Scientist: The target is a YdhG-like domain-containing protein from Bacillota: MVKTTYRTIQDYVQGCDEEYRGRIQDILSICRELVPDAEEKISWGLPTFLYHGYLVQVGQCKGYIGFYPGDDAIREFQEELASYKCTKTAIHLPLHEKLPLALIRRILIFCKEYNETHD

The starting minibinder is: QSPIEKLKKIIEELIKKASGDVPVLEDFYETVETKEDAKYIVEELLYMASYNPDDYKEFLERLEEIKKELQ

Here is the predicted structure of the unmutated complex.
């Protein structure tokens, strides 16, 4: 990834390595479809969506895409996430595997609804 | 103190200093176990902190020192 400061999510995506770019775009497209009113920004060098507070981050990592829906979402979907490496706040989506777009969509719906009911 | 232990302390301090939620920093803290993990995370933190170099000048200097120790 080109090491420079990106001001927009579009610029971040253009700076990603080629093999990451389409995958990150797919996730960003789902975020925008589900939460068109979300604020978009770069936070800590990563694409970030805000909607009644923190919604999600996503970015290029070493050999995986980091997907950061937060600890409540990871706990809620822990059975479906069993085949993925997860931390308290992160899901590691391996670069050489098909993205689980249906699961990502359900996680984002959960995050959206969670934020709407807690603010 | 090992370079990994020093790095985890810096990440804790960054989480405390940063405004708002910083799940990527929490993920780095939890995942750093090997020298190779530390090399990658140091480079990412140097990049991320350079968005606001005046605010993170001390951390940038400490991260560069750890980068040298990991050589």
């Amino acid at each position: 990834m080109v090491k420079t400061t990106y001001r927009t999510i579009q610029d971040y995506v253009q700076g990603c390595d080629e093999e990451y770019r389409g995958r990150i775009q797919d996730i960003l497209s789902i975020c925008r479809e589900l939460v068109p009113d979300a604020e978009e920004k770069i936070s800590w060098g990563l694409p970030t969506f805000l909607y009644h507070g923190y919604l999600v981050q996503v970015g290029q990592c070493k050999g995986y895409i980091g997907f950061y829906p937060g600890d409540d979402a990871i706990r809620e979907f822990q059975e479906e996430l069993a085949s993925y490496k997860c931390t308290k706040t992160a899901i590691h989506l391996p670069l050489h595997e098909k993205l689980p777009l249906a699961l990502i969509r359900r996680i984002l719906i959960f995050c959206k609804e969670y934020n709407e009911t807690h603010d | 103190q090992s370079p990994i232990e020093k790095l985890k302390k810096i990440i804790e301090e960054l989480i405390k200093k940063a405004s708002g939620d910083v799940p990527v920093l929490e993920d780095f803290y939890e995942t750093v176990e090997t020298k190779e993990d530390a090399k990658y995370i140091v480079e990412e933190l140097l990049y991320m902190a350079s968005y606001n170099p005046d605010d993170y000048k001390e951390f940038l200097e400490r991260l560069e020192e750890i980068k040298k120790e990991l050589q």

Colleague: Every structure and binding outcome here is a computed prediction, not a measurement.

Scientist: Binder Glu26 touches target Thr89, while Glu30 touches target Thr87 and hydrogen-bonds to Lys88's backbone. Would glutamate 26 to glutamine plus glutamate 30 to threonine hurt binding?

Colleague: Yes, predicted binding weakens greatly. Both threonine contacts survive, but the hydrogen bond and two negative charges go. Neither mutation can be singled out.

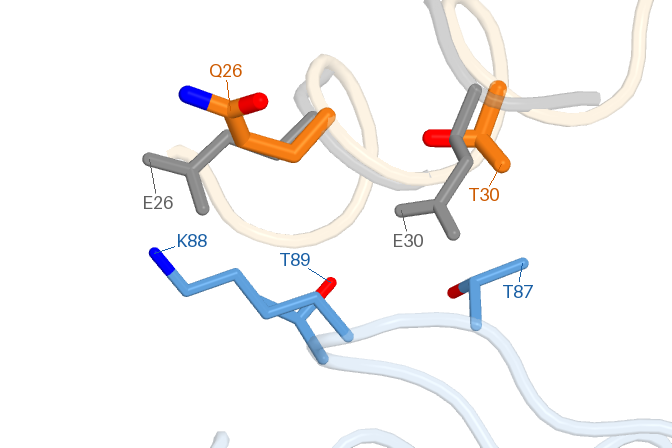
Glutamate 26 to glutamine and glutamate 30 to threonine beside target Thr87, Lys88 and Thr89, with old side chains gray, new ones orange and target residues blue. Dashes in these pictures mark polar contacts in a single prediction; the text counts only contacts that most of the models share.

Scientist: Tighter, looser or the same with only glutamate 30 to aspartate?

Colleague: About the same, as modelled, so the baseline stays. Asp30 still touches target Thr87 but loses the Lys88 bond, which therefore seems dispensable.

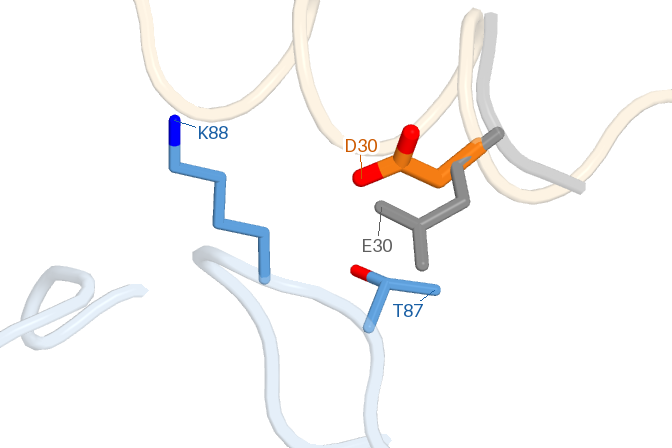
Glutamate 30 to aspartate beside target Thr87 and Lys88.

Scientist: Binder Ala18 touches target Trp44. Asp27 contacts target Tyr68 and Ala90 and hydrogen-bonds to Thr87 and His92. Is alanine 18 to phenylalanine with aspartate 27 to glutamate harmful or helpful?

Colleague: Very harmful, the prediction suggests. No reliable binding arrangement emerges. Either larger side chain might disrupt a close fit.

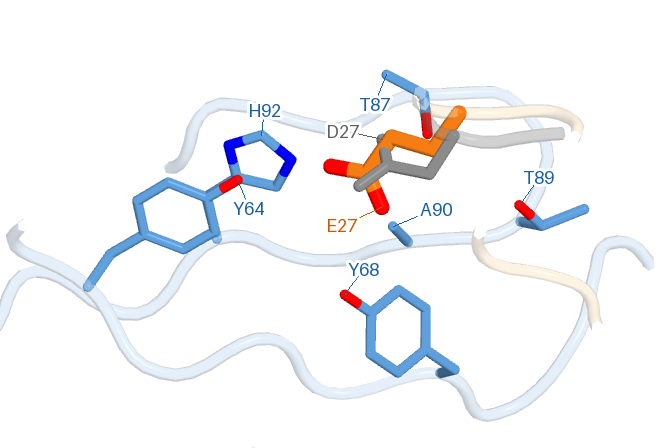
Aspartate 27 to glutamate, overlaid on the earlier pose, near target Tyr68, Thr87 and His92.

Scientist: Binder Thr31 grazes target Lys85, Thr87 and His92. True or false: threonine 31 to leucine favors binding.

Colleague: False; predicted binding is far worse. The binder docks differently, with Leu31 against target Met1. A bulky, greasy residue may suit the original polar patch poorly.

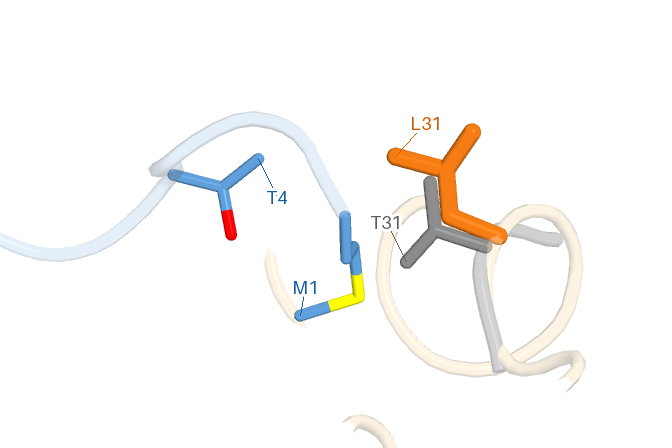
Threonine 31 to leucine near target Met1 and Thr4, with the old binder overlaid on the new pose.

Scientist: Binder Pro23 rests against target Tyr54, Gln57, Tyr68 and Thr89, its backbone hydrogen-bonding to Thr89. Good or bad: proline 23 to phenylalanine?

Colleague: Good, by prediction, and this becomes the baseline. Phe23 trades target Gln57 for Gly70 and keeps the rest, its ring probably filling the tyrosine-lined site better. Binder Asp21 also gains bonds to target Lys41 and Ser43.

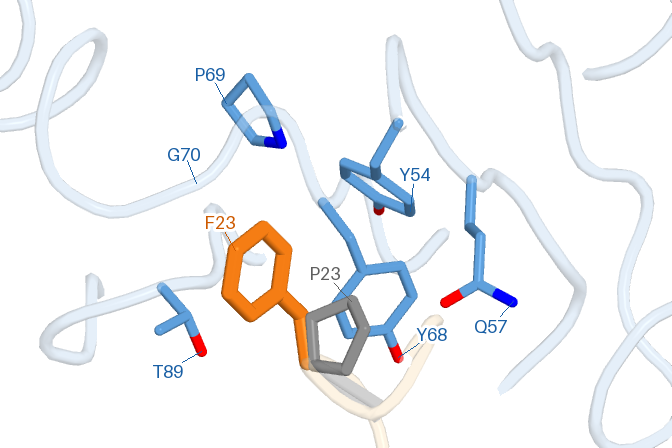
Proline 23 to phenylalanine among target Tyr54, Tyr68, Gly70 and Thr89.

Scientist: Binder Asn52, in a loop, has no lasting target contact. Gain, loss or no real change from asparagine 52 to methionine?

Colleague: A predicted loss. Met52 reaches target Trp44, but binder Leu14 leaves it and Asp21 loses its new bonds. Those losses may outweigh the added contacts.

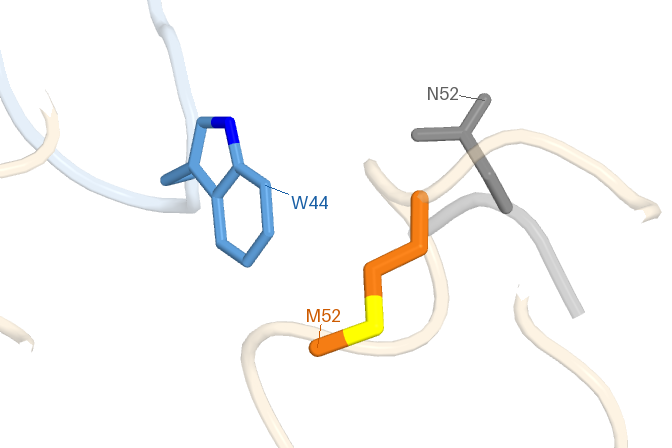
Asparagine 52 to methionine beside target Trp44.

Scientist: Binder Val24 sits against target Leu46 and Tyr68. Would valine 24 to leucine weaken the grip?

Colleague: Yes, sharply, in the model. Leu24 keeps both partners, while binder Leu14 loses target Trp44. The contacts explain little, though the site may be too tight for leucine.

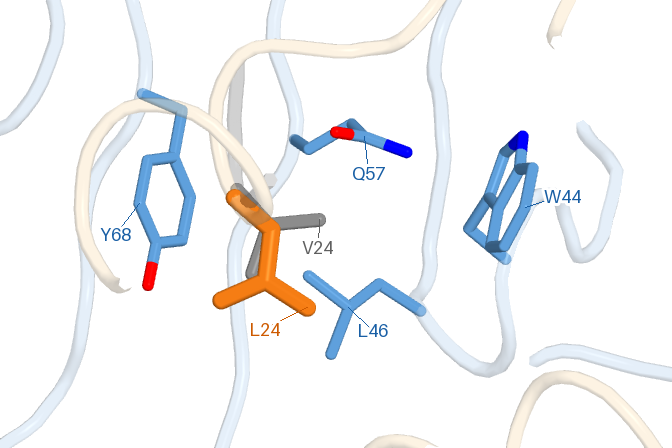
Valine 24 to leucine near target Trp44, Leu46 and Tyr68.

Scientist: Binder Glu44 forms a salt bridge with target Lys3. Tyr51 contacts target Thr5, Tyr6, Ile42 and Gly45 and hydrogen-bonds to Tyr6's backbone. Your verdict on glutamate 44 to aspartate with tyrosine 51 to leucine?

Colleague: Much looser, as predicted. The binder shifts, Asp44 merely brushes target Cys61, and Leu51 finds no stable partner. Shorter side chains probably cannot span these gaps, though their effects are inseparable here.

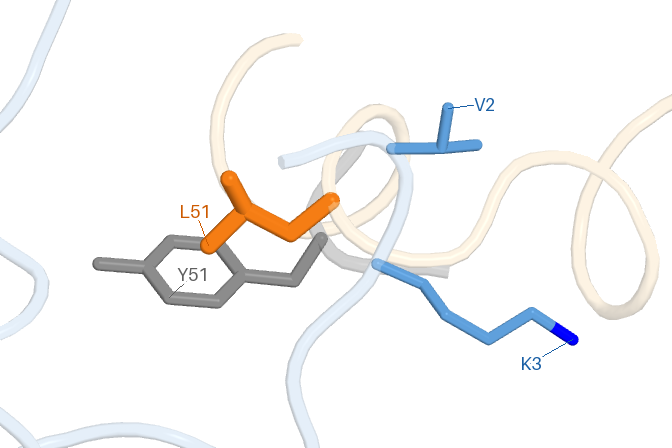
Tyrosine 51 to leucine near target Val2 and Lys3, with the old binder overlaid on the new pose.

Scientist: Binder Asp21 bonds to target Lys41 and Ser43 and touches Tyr54. Tyr40 lies against target Lys62, hydrogen-bonding to its backbone. Is aspartate 21 to phenylalanine with tyrosine 40 to aspartate helpful or harmful?

Colleague: Apparently very harmful, going by the prediction. Phe21 touches target Leu50 and Tyr54, and Asp40 forms a salt bridge with Lys62. That evidently cannot replace the lost polar bonds and Tyr40's ring.

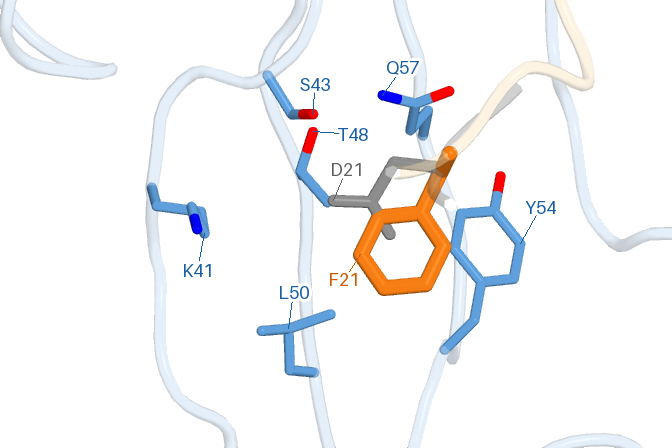
Aspartate 21 to phenylalanine near target Lys41, Ser43, Leu50 and Tyr54.

Scientist: Binder Phe23 contacts target Tyr54, Tyr68, Gly70 and Thr89. True or false: phenylalanine 23 to threonine improves binding.

Colleague: False; expected binding falls steeply. Thr23 adds hydrogen bonds to target Tyr54 and Gln57 but loses Gly70. Broad nonpolar packing seems to matter more here.

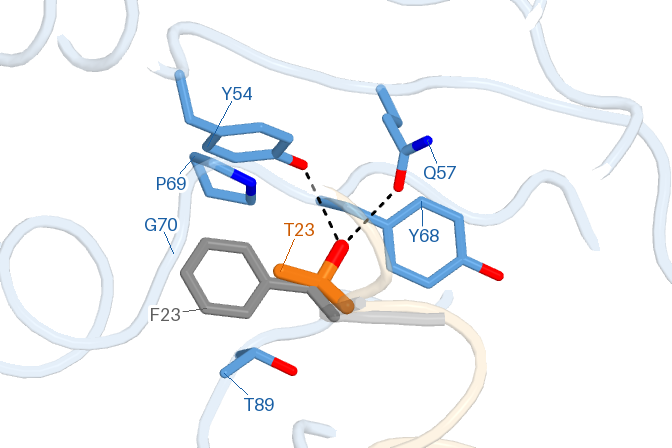
Phenylalanine 23 to threonine among target Tyr54, Gln57, Tyr68 and Gly70.

Scientist: Binder Leu14 touches target Trp44. Good or bad: leucine 14 to tyrosine?

Colleague: Very bad, as modelled. Neither Tyr14 nor binder Ala18 holds on to that tryptophan. The larger ring may disturb the first helix's packing.

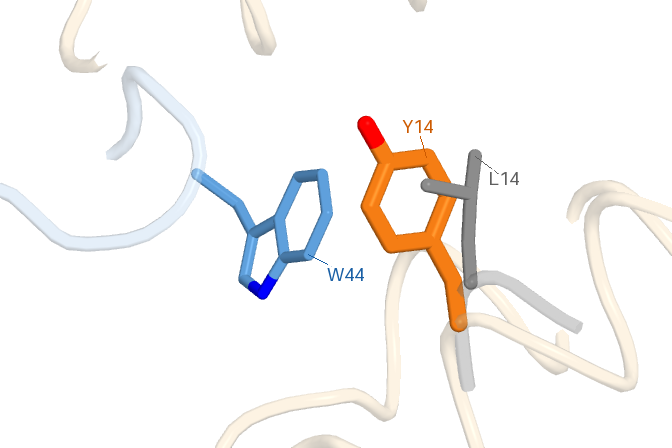
Leucine 14 to tyrosine near target Trp44.

Scientist: Binder Tyr47 lies against target Lys3 and Thr4, hydrogen-bonding to Thr4's backbone, and Ser50 skims target Thr5. Gain or loss from tyrosine 47 to arginine with serine 50 to alanine?

Colleague: A large predicted loss. Arg47 touches target Thr4 and bonds to Gly45's backbone, and Ala50 meets Lys3, but binder Glu44 loses its salt bridge. A positive charge near that lysine may be unwelcome.

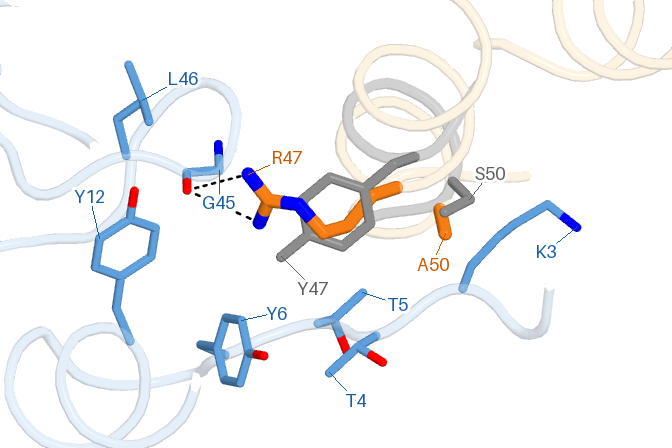
Tyrosine 47 to arginine and serine 50 to alanine near target Lys3, Thr4 and Gly45.

Scientist: Binder Ala49 only grazes target Trp44. Would alanine 49 to leucine, again with serine 50 to alanine, hurt?

Colleague: No, predicted binding improves, and both mutations join the baseline. Leu49 and binder Val24 now press against target Trp44, although Leu14 lets go, and Ala50 only skims Thr5. Better burial of the tryptophan is plausible, but neither mutation is isolated.

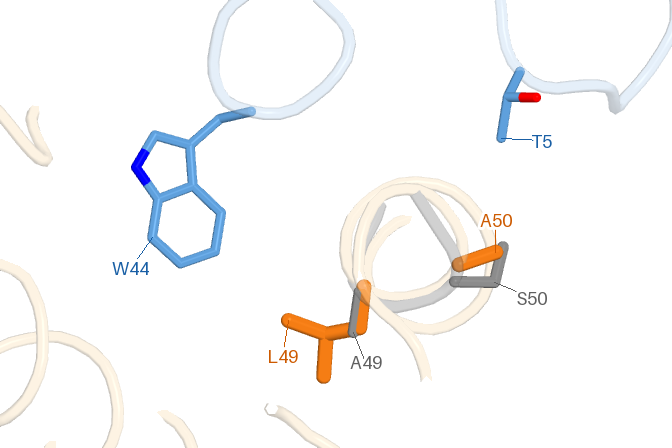
Alanine 49 to leucine and serine 50 to alanine near target Thr5 and Trp44.

Scientist: Binder Thr31 still grazes target Lys85, Thr87 and His92. Tighter, looser or the same with threonine 31 to aspartate?

Colleague: About the same in the model, so it is not kept. Asp31 forms a salt bridge with target Lys85, while binder Tyr40 and Tyr47 lose some contacts. This patch seems to tolerate small polar residues better than leucine.

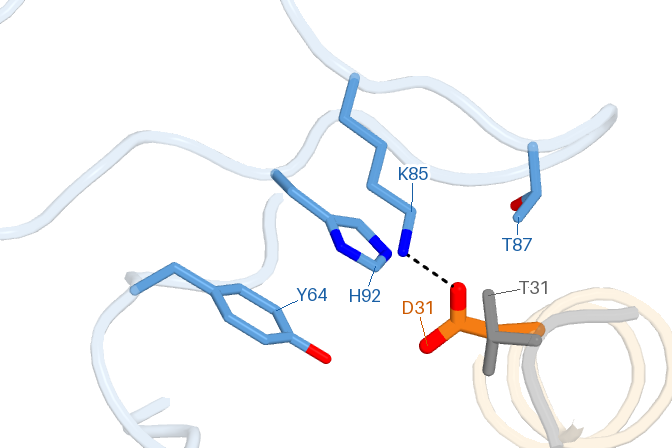
Threonine 31 to aspartate near target Lys85, Thr87 and His92.

Scientist: Binder Phe28 has no consistent target contact. Is phenylalanine 28 to leucine harmful or helpful?

Colleague: Helpful, the prediction indicates, giving a new baseline. Leu28 makes no steady contact either, and binder Leu49 loses target Trp44. The contacts don't explain the gain; packing within the binder might.

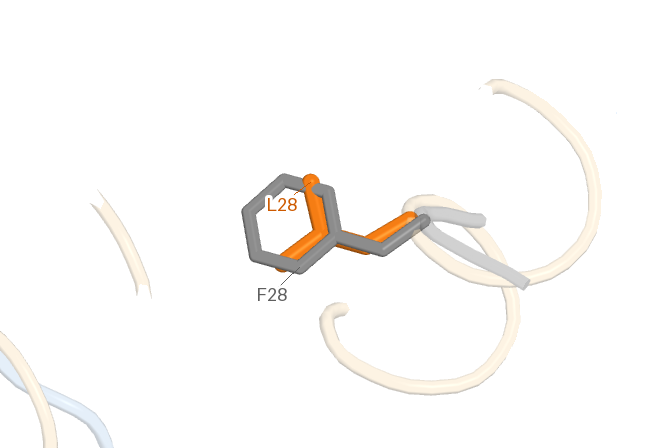
Phenylalanine 28 to leucine, with no target residue close enough to draw.

Scientist: Binder Asp21 now hydrogen-bonds to target Ser43, bonds to Trp44 through its own backbone and touches Tyr54. Glu26 touches target Thr89. True or false: aspartate 21 to tyrosine with glutamate 26 to isoleucine favors binding.

Colleague: False; predicted binding is essentially unchanged, so the baseline stands. Tyr21 loses target Ser43, adds Gly53 and keeps the other two, while Ile26 retains Thr89. Neither acid appears essential here.

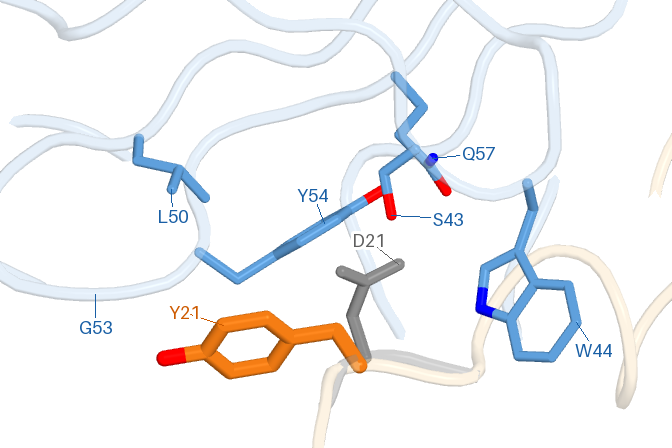
Aspartate 21 to tyrosine near target Ser43, Trp44, Gly53 and Tyr54.

Scientist: Which candidate is best overall?

Colleague: The one carrying Phe23, Leu28, Leu49 and Ala50, predicted to bind far better than the start: QSPIEKLKKIIEELIKKASGDVFVLEDLYETVETKEDAKYIVEELLYMLAYNPDDYKEFLERLEEIKKELQ

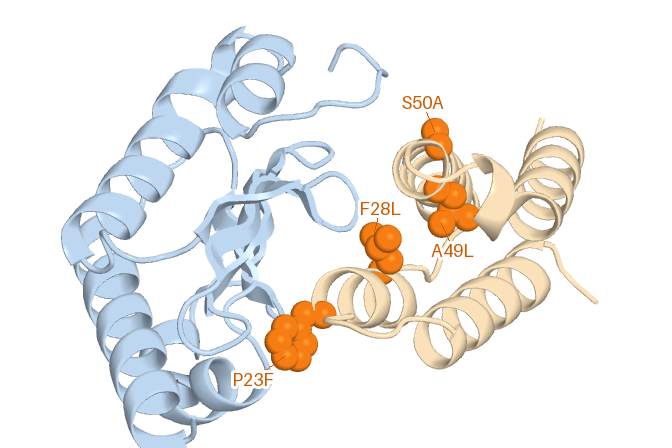
The final complex, with the target pale blue, the binder pale orange and the changed side chains as orange spheres.

Scientist: What does this target want from a binder?

Colleague: The predictions favor nonpolar cover for target Trp44, supplied by binder Ala18, Val24, Leu25, Met48 and Tyr56. They favor phenylalanine at binder position 23, against target Tyr54 and Gly70, and compact valine at 24, against target Leu46 and Tyr68. Away from direct contact, they prefer leucine at 28 and the Leu49–Ala50 pair.

They also support keeping binder Asp27 bonded to target Thr87 and His92, Glu44 paired with target Lys3, and Tyr40, Tyr47 and Tyr51 bonded to the target's backbone, though these were only changed in pairs. Binder positions 21, 26 and 30 allow some variation.

They disfavor tyrosine at binder position 14, threonine at 23, leucine at 24 or 31 and methionine at 52, and give little reason to trade established packing for an extra polar bond.